# Reading the interface of a minibinder against a RelE/ParE toxin

The target is a type II toxin-antitoxin system RelE/ParE family toxin from Thermaceae.

Target sequence: MAANYQVLLYEDAKGRSQIKSWLEELKQTNPSLYAKARWMLKELLPTIGPDLKEPWAKHIEGPVWELRHRSGIRIYYWRQEKTVFVAAAGEVKQRDKADRELIDYALRAYTELNSED

Starting binder, 83 residues: MSRLAKGLEQLYNKAGREAAEFDNKKLKRLMKKAKKVFAKVLELDAKEEKSEKDKKEFAAYSNLMLQILHDIFVEVQKEEQKQ

Predicted starting complex, target first:
């Protein structure tokens, strides 16, 4: 059965992607955490979608939400369409504080993708 | 059946199909636990009148179900990489 929701990974106009670079790095440096992040993006979010609640998902600011895992994985995403999500940034959190830099990155990515130039 | 319970069922059925491809004691234990927890999720989901306690239990068991499903999928990925 096909997934209920599509999850896309953000790229900027020059083809750069924090989320894709982070996943590549994680795959090489920590395969166990990569497996968890992969499941969150390929299984969890595409199947459960907007029904995710704490502790698995938390609203952060504006359109931006955060996928959460107890291992410390945080993935910043938004709902682009009725059945489409976009994930823009990811990290493995080593402190309790939210990463303002990655939240701001996701907000800029959302604005860029939804702006008329 | 609620939309959340349907989504959990989809993940549970996929986990079962994938876990069944391996003779793995941890996967068998995890699938046994998943079956019990999912049965509880369905029991709570089916109540016509839900107290605040019922709603909290439904959320707690749904979250536990997701944790078990996560563990199954990660263990399956480990088995697939051995091949």
């Amino acid at each position: 059965m096909a997934a209920n929701y599509q999850v896309l990974l953000y790229e900027d106009a020059k083809g750069r992607s924090q989320i894709k670079s982070w996943l590549e790095e994680l795959k090489q440096t920590n395969p166990s955490l990569y497996a968890k992040a992969r499941w969150m993006l390929k299984e969890l979010l595409p199947t459960i979608g907007p029904d995710l609640k704490e502790p698995w998902a938390k609203h952060i600011e504006g359109p931006v939400w955060e996928l959460r895992h107890r291992s410390g994985i945080r993935i910043y995403y938004w709902r682009q369409e009725k059945t489409v999500f976009v994930a823009a940034a990811g990290e493995v959190k080593q402190r309790d504080k939210a990463d303002r830099e990655l939240i701001d990155y996701a907000l800029r990515a959302y604005t860029e993708l939804n702006s008329e130039d | 059946m609620s939309r959340l319970a349907k989504g959990l069922e989809q993940l549970y059925n996929k986990a079962g199909r994938e876990a069944a491809e391996f003779d793995n004691k941890k996967l068998k234990r995890l699938m046994k636990k998943a079956k019990k927890v999912f049965a509880k999720v369905l029991e709570l989901d089916a109540k016509e009148e839900k107290s605040e306690k019922d709603k909290k239990e439904f959320a707690a068991y749904s979250n536990l179900m997701l944790q078990i499903l996560h563990d199954i999928f990660v263990e399956v990925q480990k088995e697939e990489q051995k091949q």

Two binder helices meet the site. Helix 1 lies against the target's E43, T47, I48 and D51, while helix 3 covers a largely hydrophobic surface that includes A35, W39, L44, P55 and W56. All structures and binding outcomes here are computed, not measured. Each trial mutates the running best, which at first is the starting design.

## Trial 1: Q10M

Problem: Binder Q10, in helix 1, touches target M1 and T47 and hydrogen-bonds to N4. Say we introduce Q10M. Gain, loss, or no real change in predicted binding?

Solution: A predicted loss. Methionine touches target N4 and T47 without the hydrogen bond. The cost may be particular to methionine or this design, so the bond need not be essential.

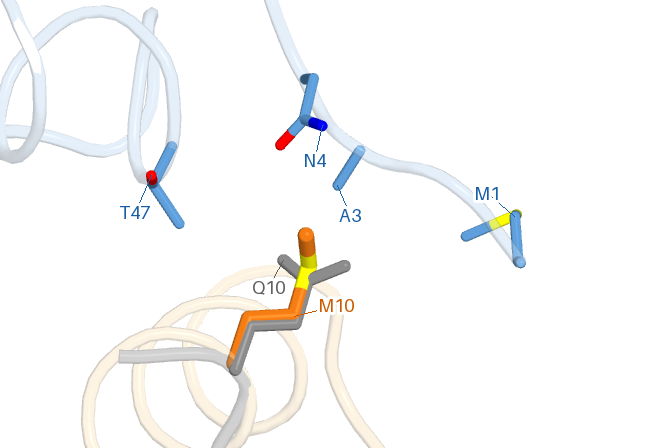
Q10M beside target M1, A3, N4 and T47, with the old side chain gray, the new one orange and target residues blue. In every panel, a dashed line is a polar contact in that particular model; the description keeps to bonds found in a majority of the models.

## Trial 2: R3M

Problem: Binder R3, early in helix 1, forms a salt bridge with target D51. Is the binder predicted to be worse after R3M than the running best?

Solution: Yes, it is predicted to bind worse. Methionine only grazes target D51, and binder Q77 loses contact with target A35. A hydrophobic side chain may suit this polar spot poorly.

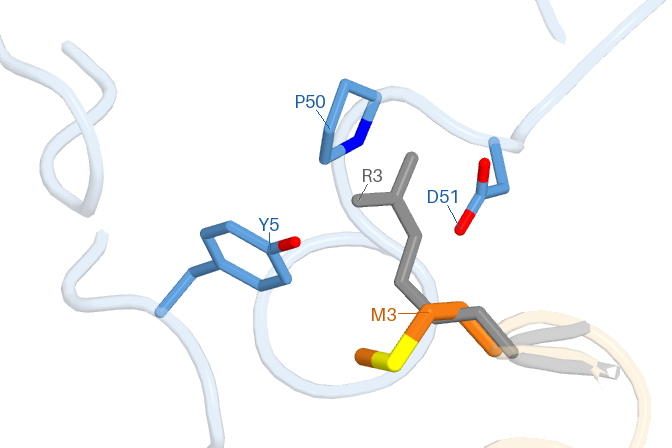
R3M with target Y5, P50 and D51.

## Trial 3: N63Y

Problem: Binder N63, in helix 3, rests on target P55. What is your verdict on N63Y: a help, a hindrance, or neither for predicted binding?

Solution: A predicted hindrance. Tyrosine reaches target W56 as well as P55, so the contacts do not explain the setback.

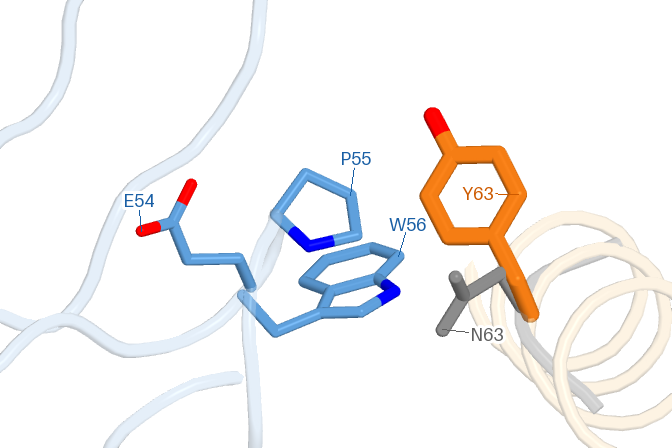
N63Y with target E54, P55 and W56.

## Trial 4: Q77D

Problem: Binder Q77, late in helix 3, touches target A35. Suppose we make Q77D. Gain, loss, or no real change in modelled binding?

Solution: A modelled gain, and Q77D is carried forward. Aspartate still touches target A35, and binder L4 picks up target D51. A negative charge may suit the nearby target R38, though the contacts in this model do not establish that.

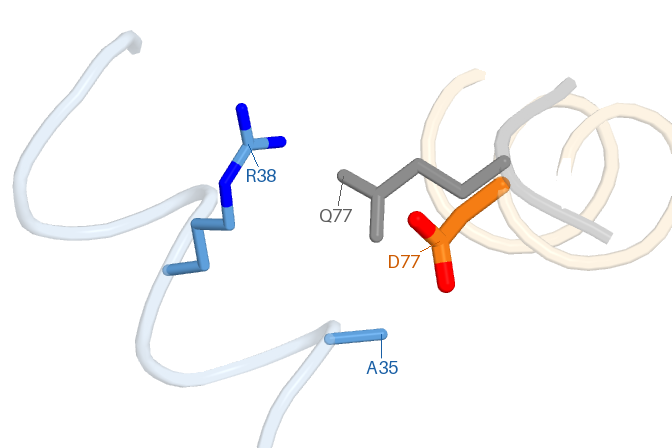
Q77D with target A35 and R38.

## Trial 5: S62E+I68T

Problem: Binder S62 and I68, in helix 3, have no lasting contact with the target. Does S62E+I68T leave predicted binding worse than the running best's?

Solution: No, predicted binding is about the same, and neither mutation is kept. Binder E62 forms a salt bridge with target K53, while T68 stays off the interface. Binder E18 also comes near target E43, where repulsion might offset the new attraction.

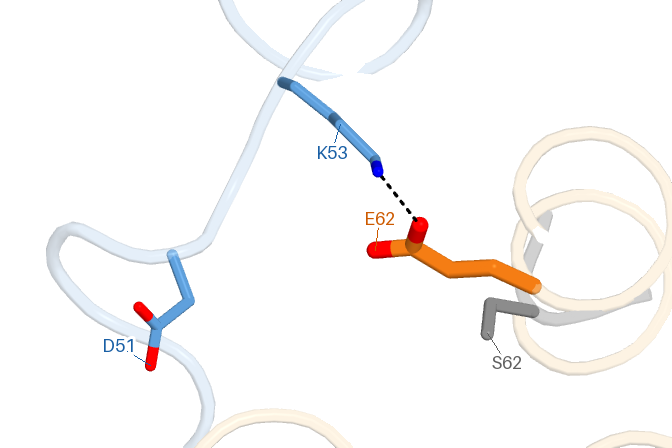
S62E with target D51 and K53.

## Trial 6: L11F+F73A

Problem: Binder L11, in helix 1, sits against target E43, T47 and I48, and binder F73, in helix 3, against target W39. Is L11F+F73A a help, a hindrance, or neither for computed binding?

Solution: A large computed hindrance. Binder F11 adds target W39 and L44, and binder A73 still touches W39. Binder K14 gains target M1, while binder Q10 loses target T47. Crowding at position 11 or losing the ring at 73 could be responsible, but the pair cannot be separated.

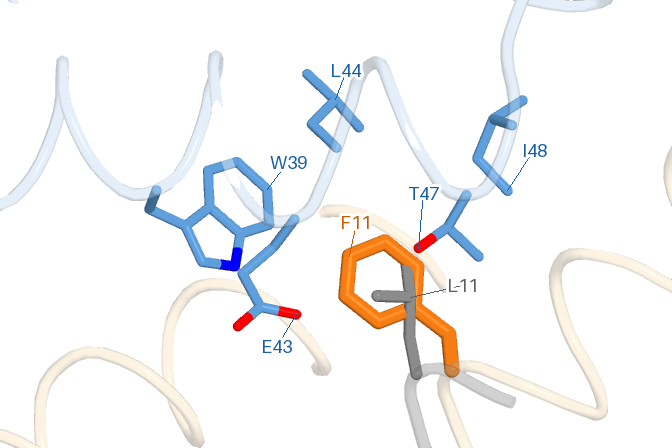
L11F with target W39, E43, L44, T47 and I48.

## Trial 7: K25E

Problem: Binder K25, in helix 2, makes no consistent target contact. Say we reverse its charge with K25E. Gain, loss, or no real change in predicted binding?

Solution: A predicted loss. Glutamate is also clear of the target, so the contacts offer no explanation.

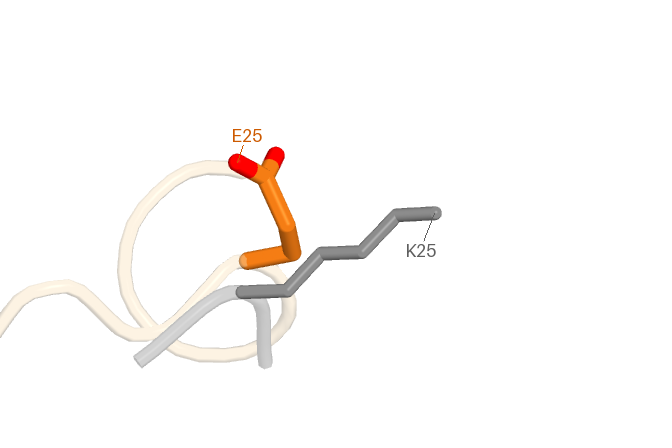
K25E, with no target residue close enough to draw.

## Trial 8: E18L+K36I

Problem: Neither binder E18, in helix 1, nor binder K36, in helix 2, holds a target contact. Is the binder expected to be worse after E18L+K36I?

Solution: No, it is expected to bind about the same, and the running best stands. Neither hydrophobic replacement engages the target, which probably explains the indifference.

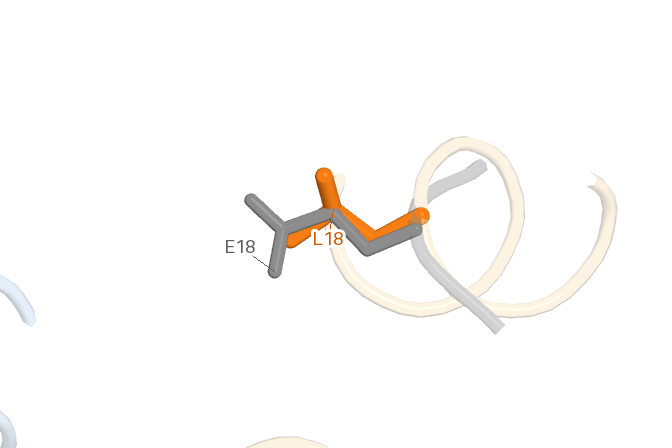
E18L, with no target residue near enough to show.

## Trial 9: L66W

Problem: Binder L66, in helix 3, nestles against target L44 and W56. How would you judge L66W: a help, a hindrance, or neither for predicted binding?

Solution: A large predicted hindrance. The binder can no longer be placed reliably on the target, so its new contacts are unknown. Tryptophan is plausibly too bulky for a space that accommodates leucine.

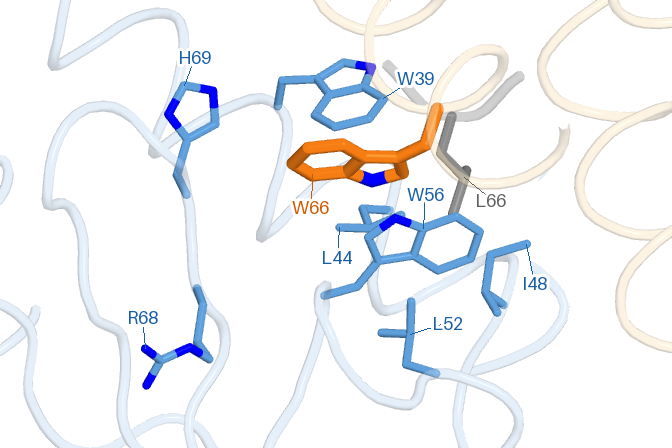
L66W with target W39, L44, I48, L52, W56, R68 and H69.

## Trial 10: S62E+H70M

Problem: Binder S62 has no regular target partner. Binder H70, also in helix 3, touches target K36 and W39 and hydrogen-bonds to H69. Say we build in S62E+H70M. Gain, loss, or no real change in modelled binding?

Solution: A large modelled gain, and both mutations join Q77D in the running best. Binder E62 pairs with target K53. Binder M70 gives up the hydrogen bond but keeps those neighbours and adds target M40 and W56, suggesting that a flexible, nonpolar chain fits this hydrophobic patch well.

Binder L66 also gains target W39, and binder Q67 hydrogen-bonds to target H69, although binder L4 leaves target D51 and binder E18 nears the like-charged target E43. Trial 5 points toward H70M as the larger contributor, without isolating it.

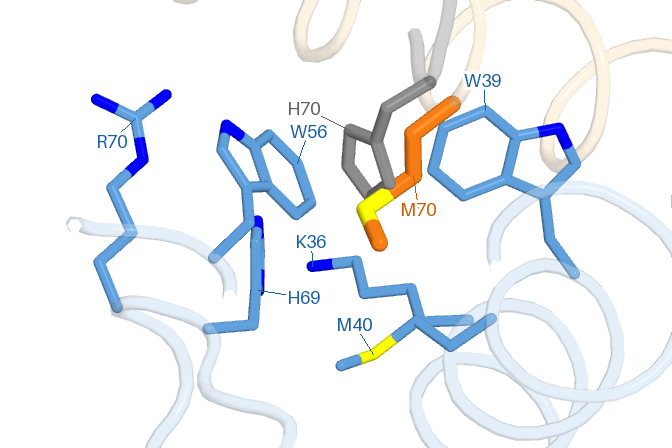
H70M with target K36, W39, M40, W56, H69 and R70.

## Trial 11: L4F+D77Y

Problem: Binder L4, in helix 1, touches target I48. Binder D77 touches target A35 and now forms a salt bridge with R38. Is predicted binding worse after L4F+D77Y?

Solution: No, predicted binding is about the same, and the pair is dropped. Binder F4 adds target D51 and K53, while binder Y77 lies against target Y34 and A35 without the salt bridge. Binder L66 and F73 lose target W39 and R38, respectively. Gains and losses may cancel.

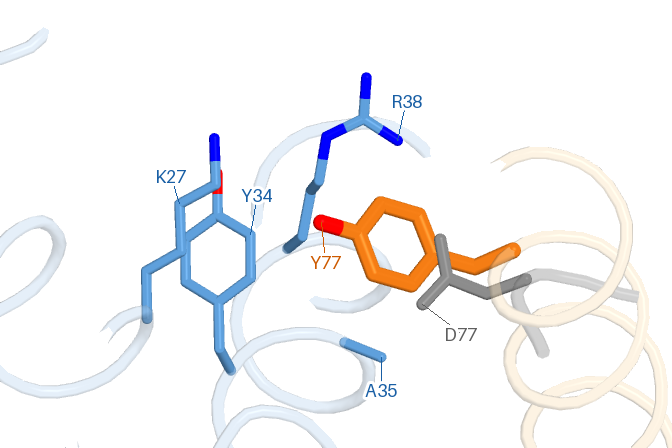
D77Y with target K27, Y34, A35 and R38.

## Trial 12: Q10L+E62D

Problem: Binder Q10 hydrogen-bonds to target N4 and touches T47, and binder E62 pairs with target K53. Your verdict on Q10L+E62D: a help, a hindrance, or neither for computed binding?

Solution: Neither, by the computation, so the running best stays. Leucine keeps only target T47, and the shorter aspartate has no stable partner. Both polar links appear dispensable here.

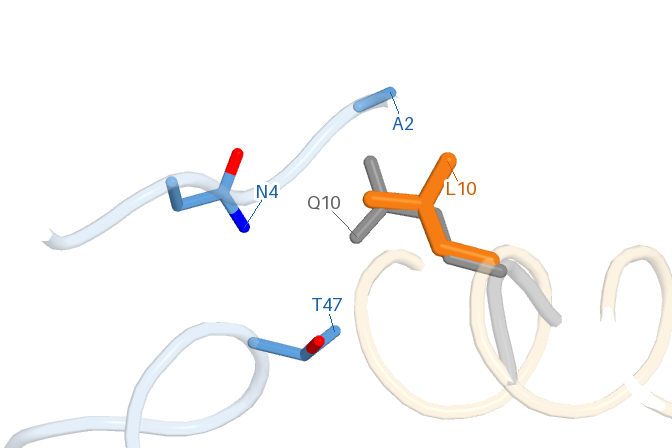
Q10L with target A2, N4 and T47.

## Trial 13: Q10L

Problem: Binder Q10 still meets target N4 and T47. Suppose we make Q10L alone. Gain, loss, or no real change in predicted binding?

Solution: No real change is predicted, and Q10 stays. Leucine touches target M1 and T47. Since the outcome matches trial 12, the salt bridge from binder E62 probably contributes little.

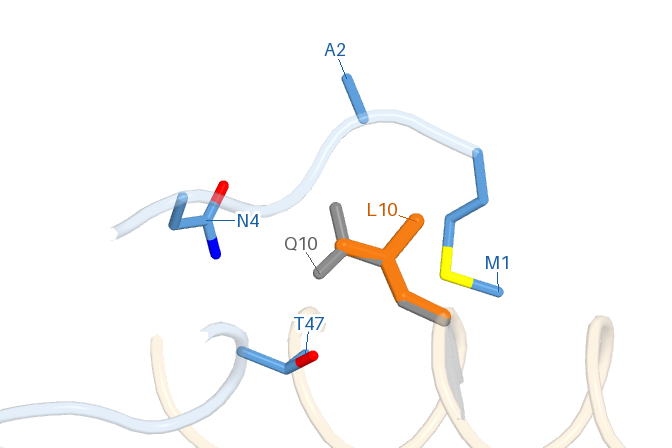
Q10L with target M1, A2, N4 and T47.

## Trial 14: Q67E+M70V

Problem: In helix 3, binder Q67 hydrogen-bonds to target H69 and touches R70, while binder M70 contacts target K36, W39, M40, W56 and H69. Is the binder expected to be worse after Q67E+M70V?

Solution: No, it is expected to bind about the same, and neither mutation is kept. Valine retains only target K36 and W39, and binder L66 loses W39. Binder E67 keeps the hydrogen bond, touches target W56 and forms a salt bridge with target R70, perhaps compensating for valine's shorter reach.

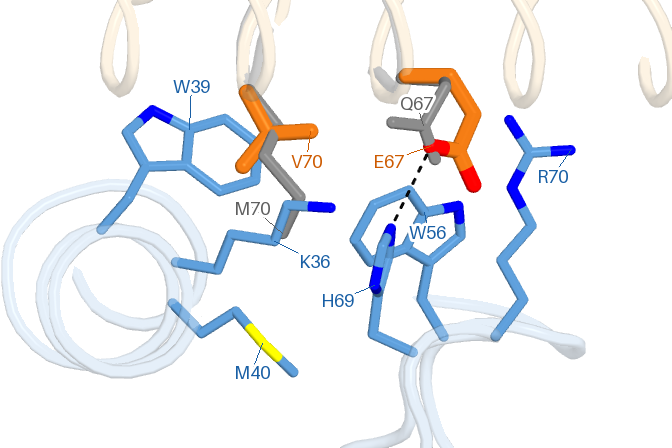
Q67E+M70V with target K36, W39, M40, W56, H69 and R70.

## Trial 15: D77M

Problem: Binder D77 touches target A35 and pairs with R38. Would you call D77M a help, a hindrance, or neither for modelled binding?

Solution: Neither, in the model, so D77 remains. Methionine lies against target A35 and R38, while binder V74 loses target K36. Nonpolar contact may stand in for the salt bridge.

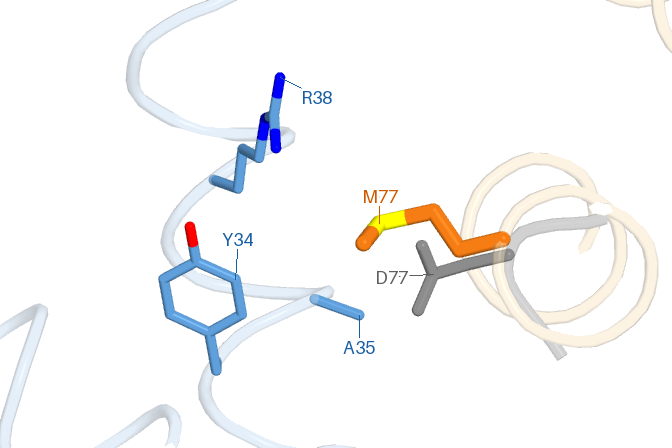
D77M with target Y34, A35 and R38.

## Trial 16: R3Q

Problem: Binder R3 still forms its salt bridge with target D51. Say we introduce R3Q. Gain, loss, or no real change in predicted binding?

Solution: No real change is predicted, and R3 stays. Glutamine hardly reaches target D51, and binder Q67 loses target R70. The contrast with R3M may reflect glutamine's polarity, or a running best that now depends less on this position.

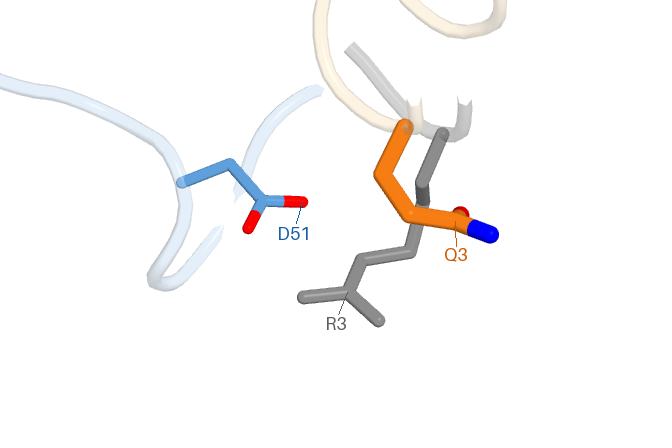
R3Q with target D51.

## The resulting design

The overall best carries S62E+H70M+Q77D. It is predicted to bind far better than the starting design, with a confidently modelled interface.

Final sequence: MSRLAKGLEQLYNKAGREAAEFDNKKLKRLMKKAKKVFAKVLELDAKEEKSEKDKKEFAAYENLMLQILMDIFVEVDKEEQKQ

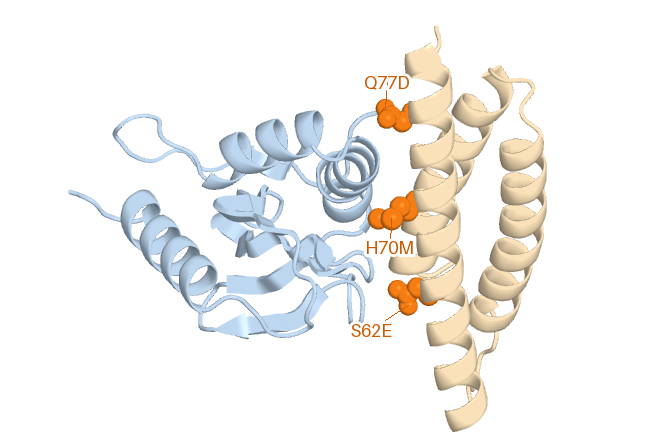
The final complex, with the target pale blue, the binder pale orange and side chains that differ from the start as orange spheres.

## What this target wants

The predictions favor a hydrophobic centre, with binder L11, L66, M70 and F73 covering target W39, M40, L44, I48 and W56. Methionine at binder position 70 belongs to the largest predicted gain, alongside E62, though valine is tolerated there when paired with Q67E.

Around that centre, the predictions allow more freedom. Binder R3, E62 and D77 pair with target D51, K53 and R38, respectively, yet each salt bridge can be lost from the final design with little computed effect. At binder position 77, aspartate is favored over glutamine, and methionine later does about as well. The bridge from binder K14 to target E43 is untested.

Above all, the predictions favor avoiding L66W and the combination L11F+F73A. They also count against R3M, Q10M, N63Y and K25E in the designs where these are tried. A larger side chain that touches more of the target does not reliably improve predicted binding.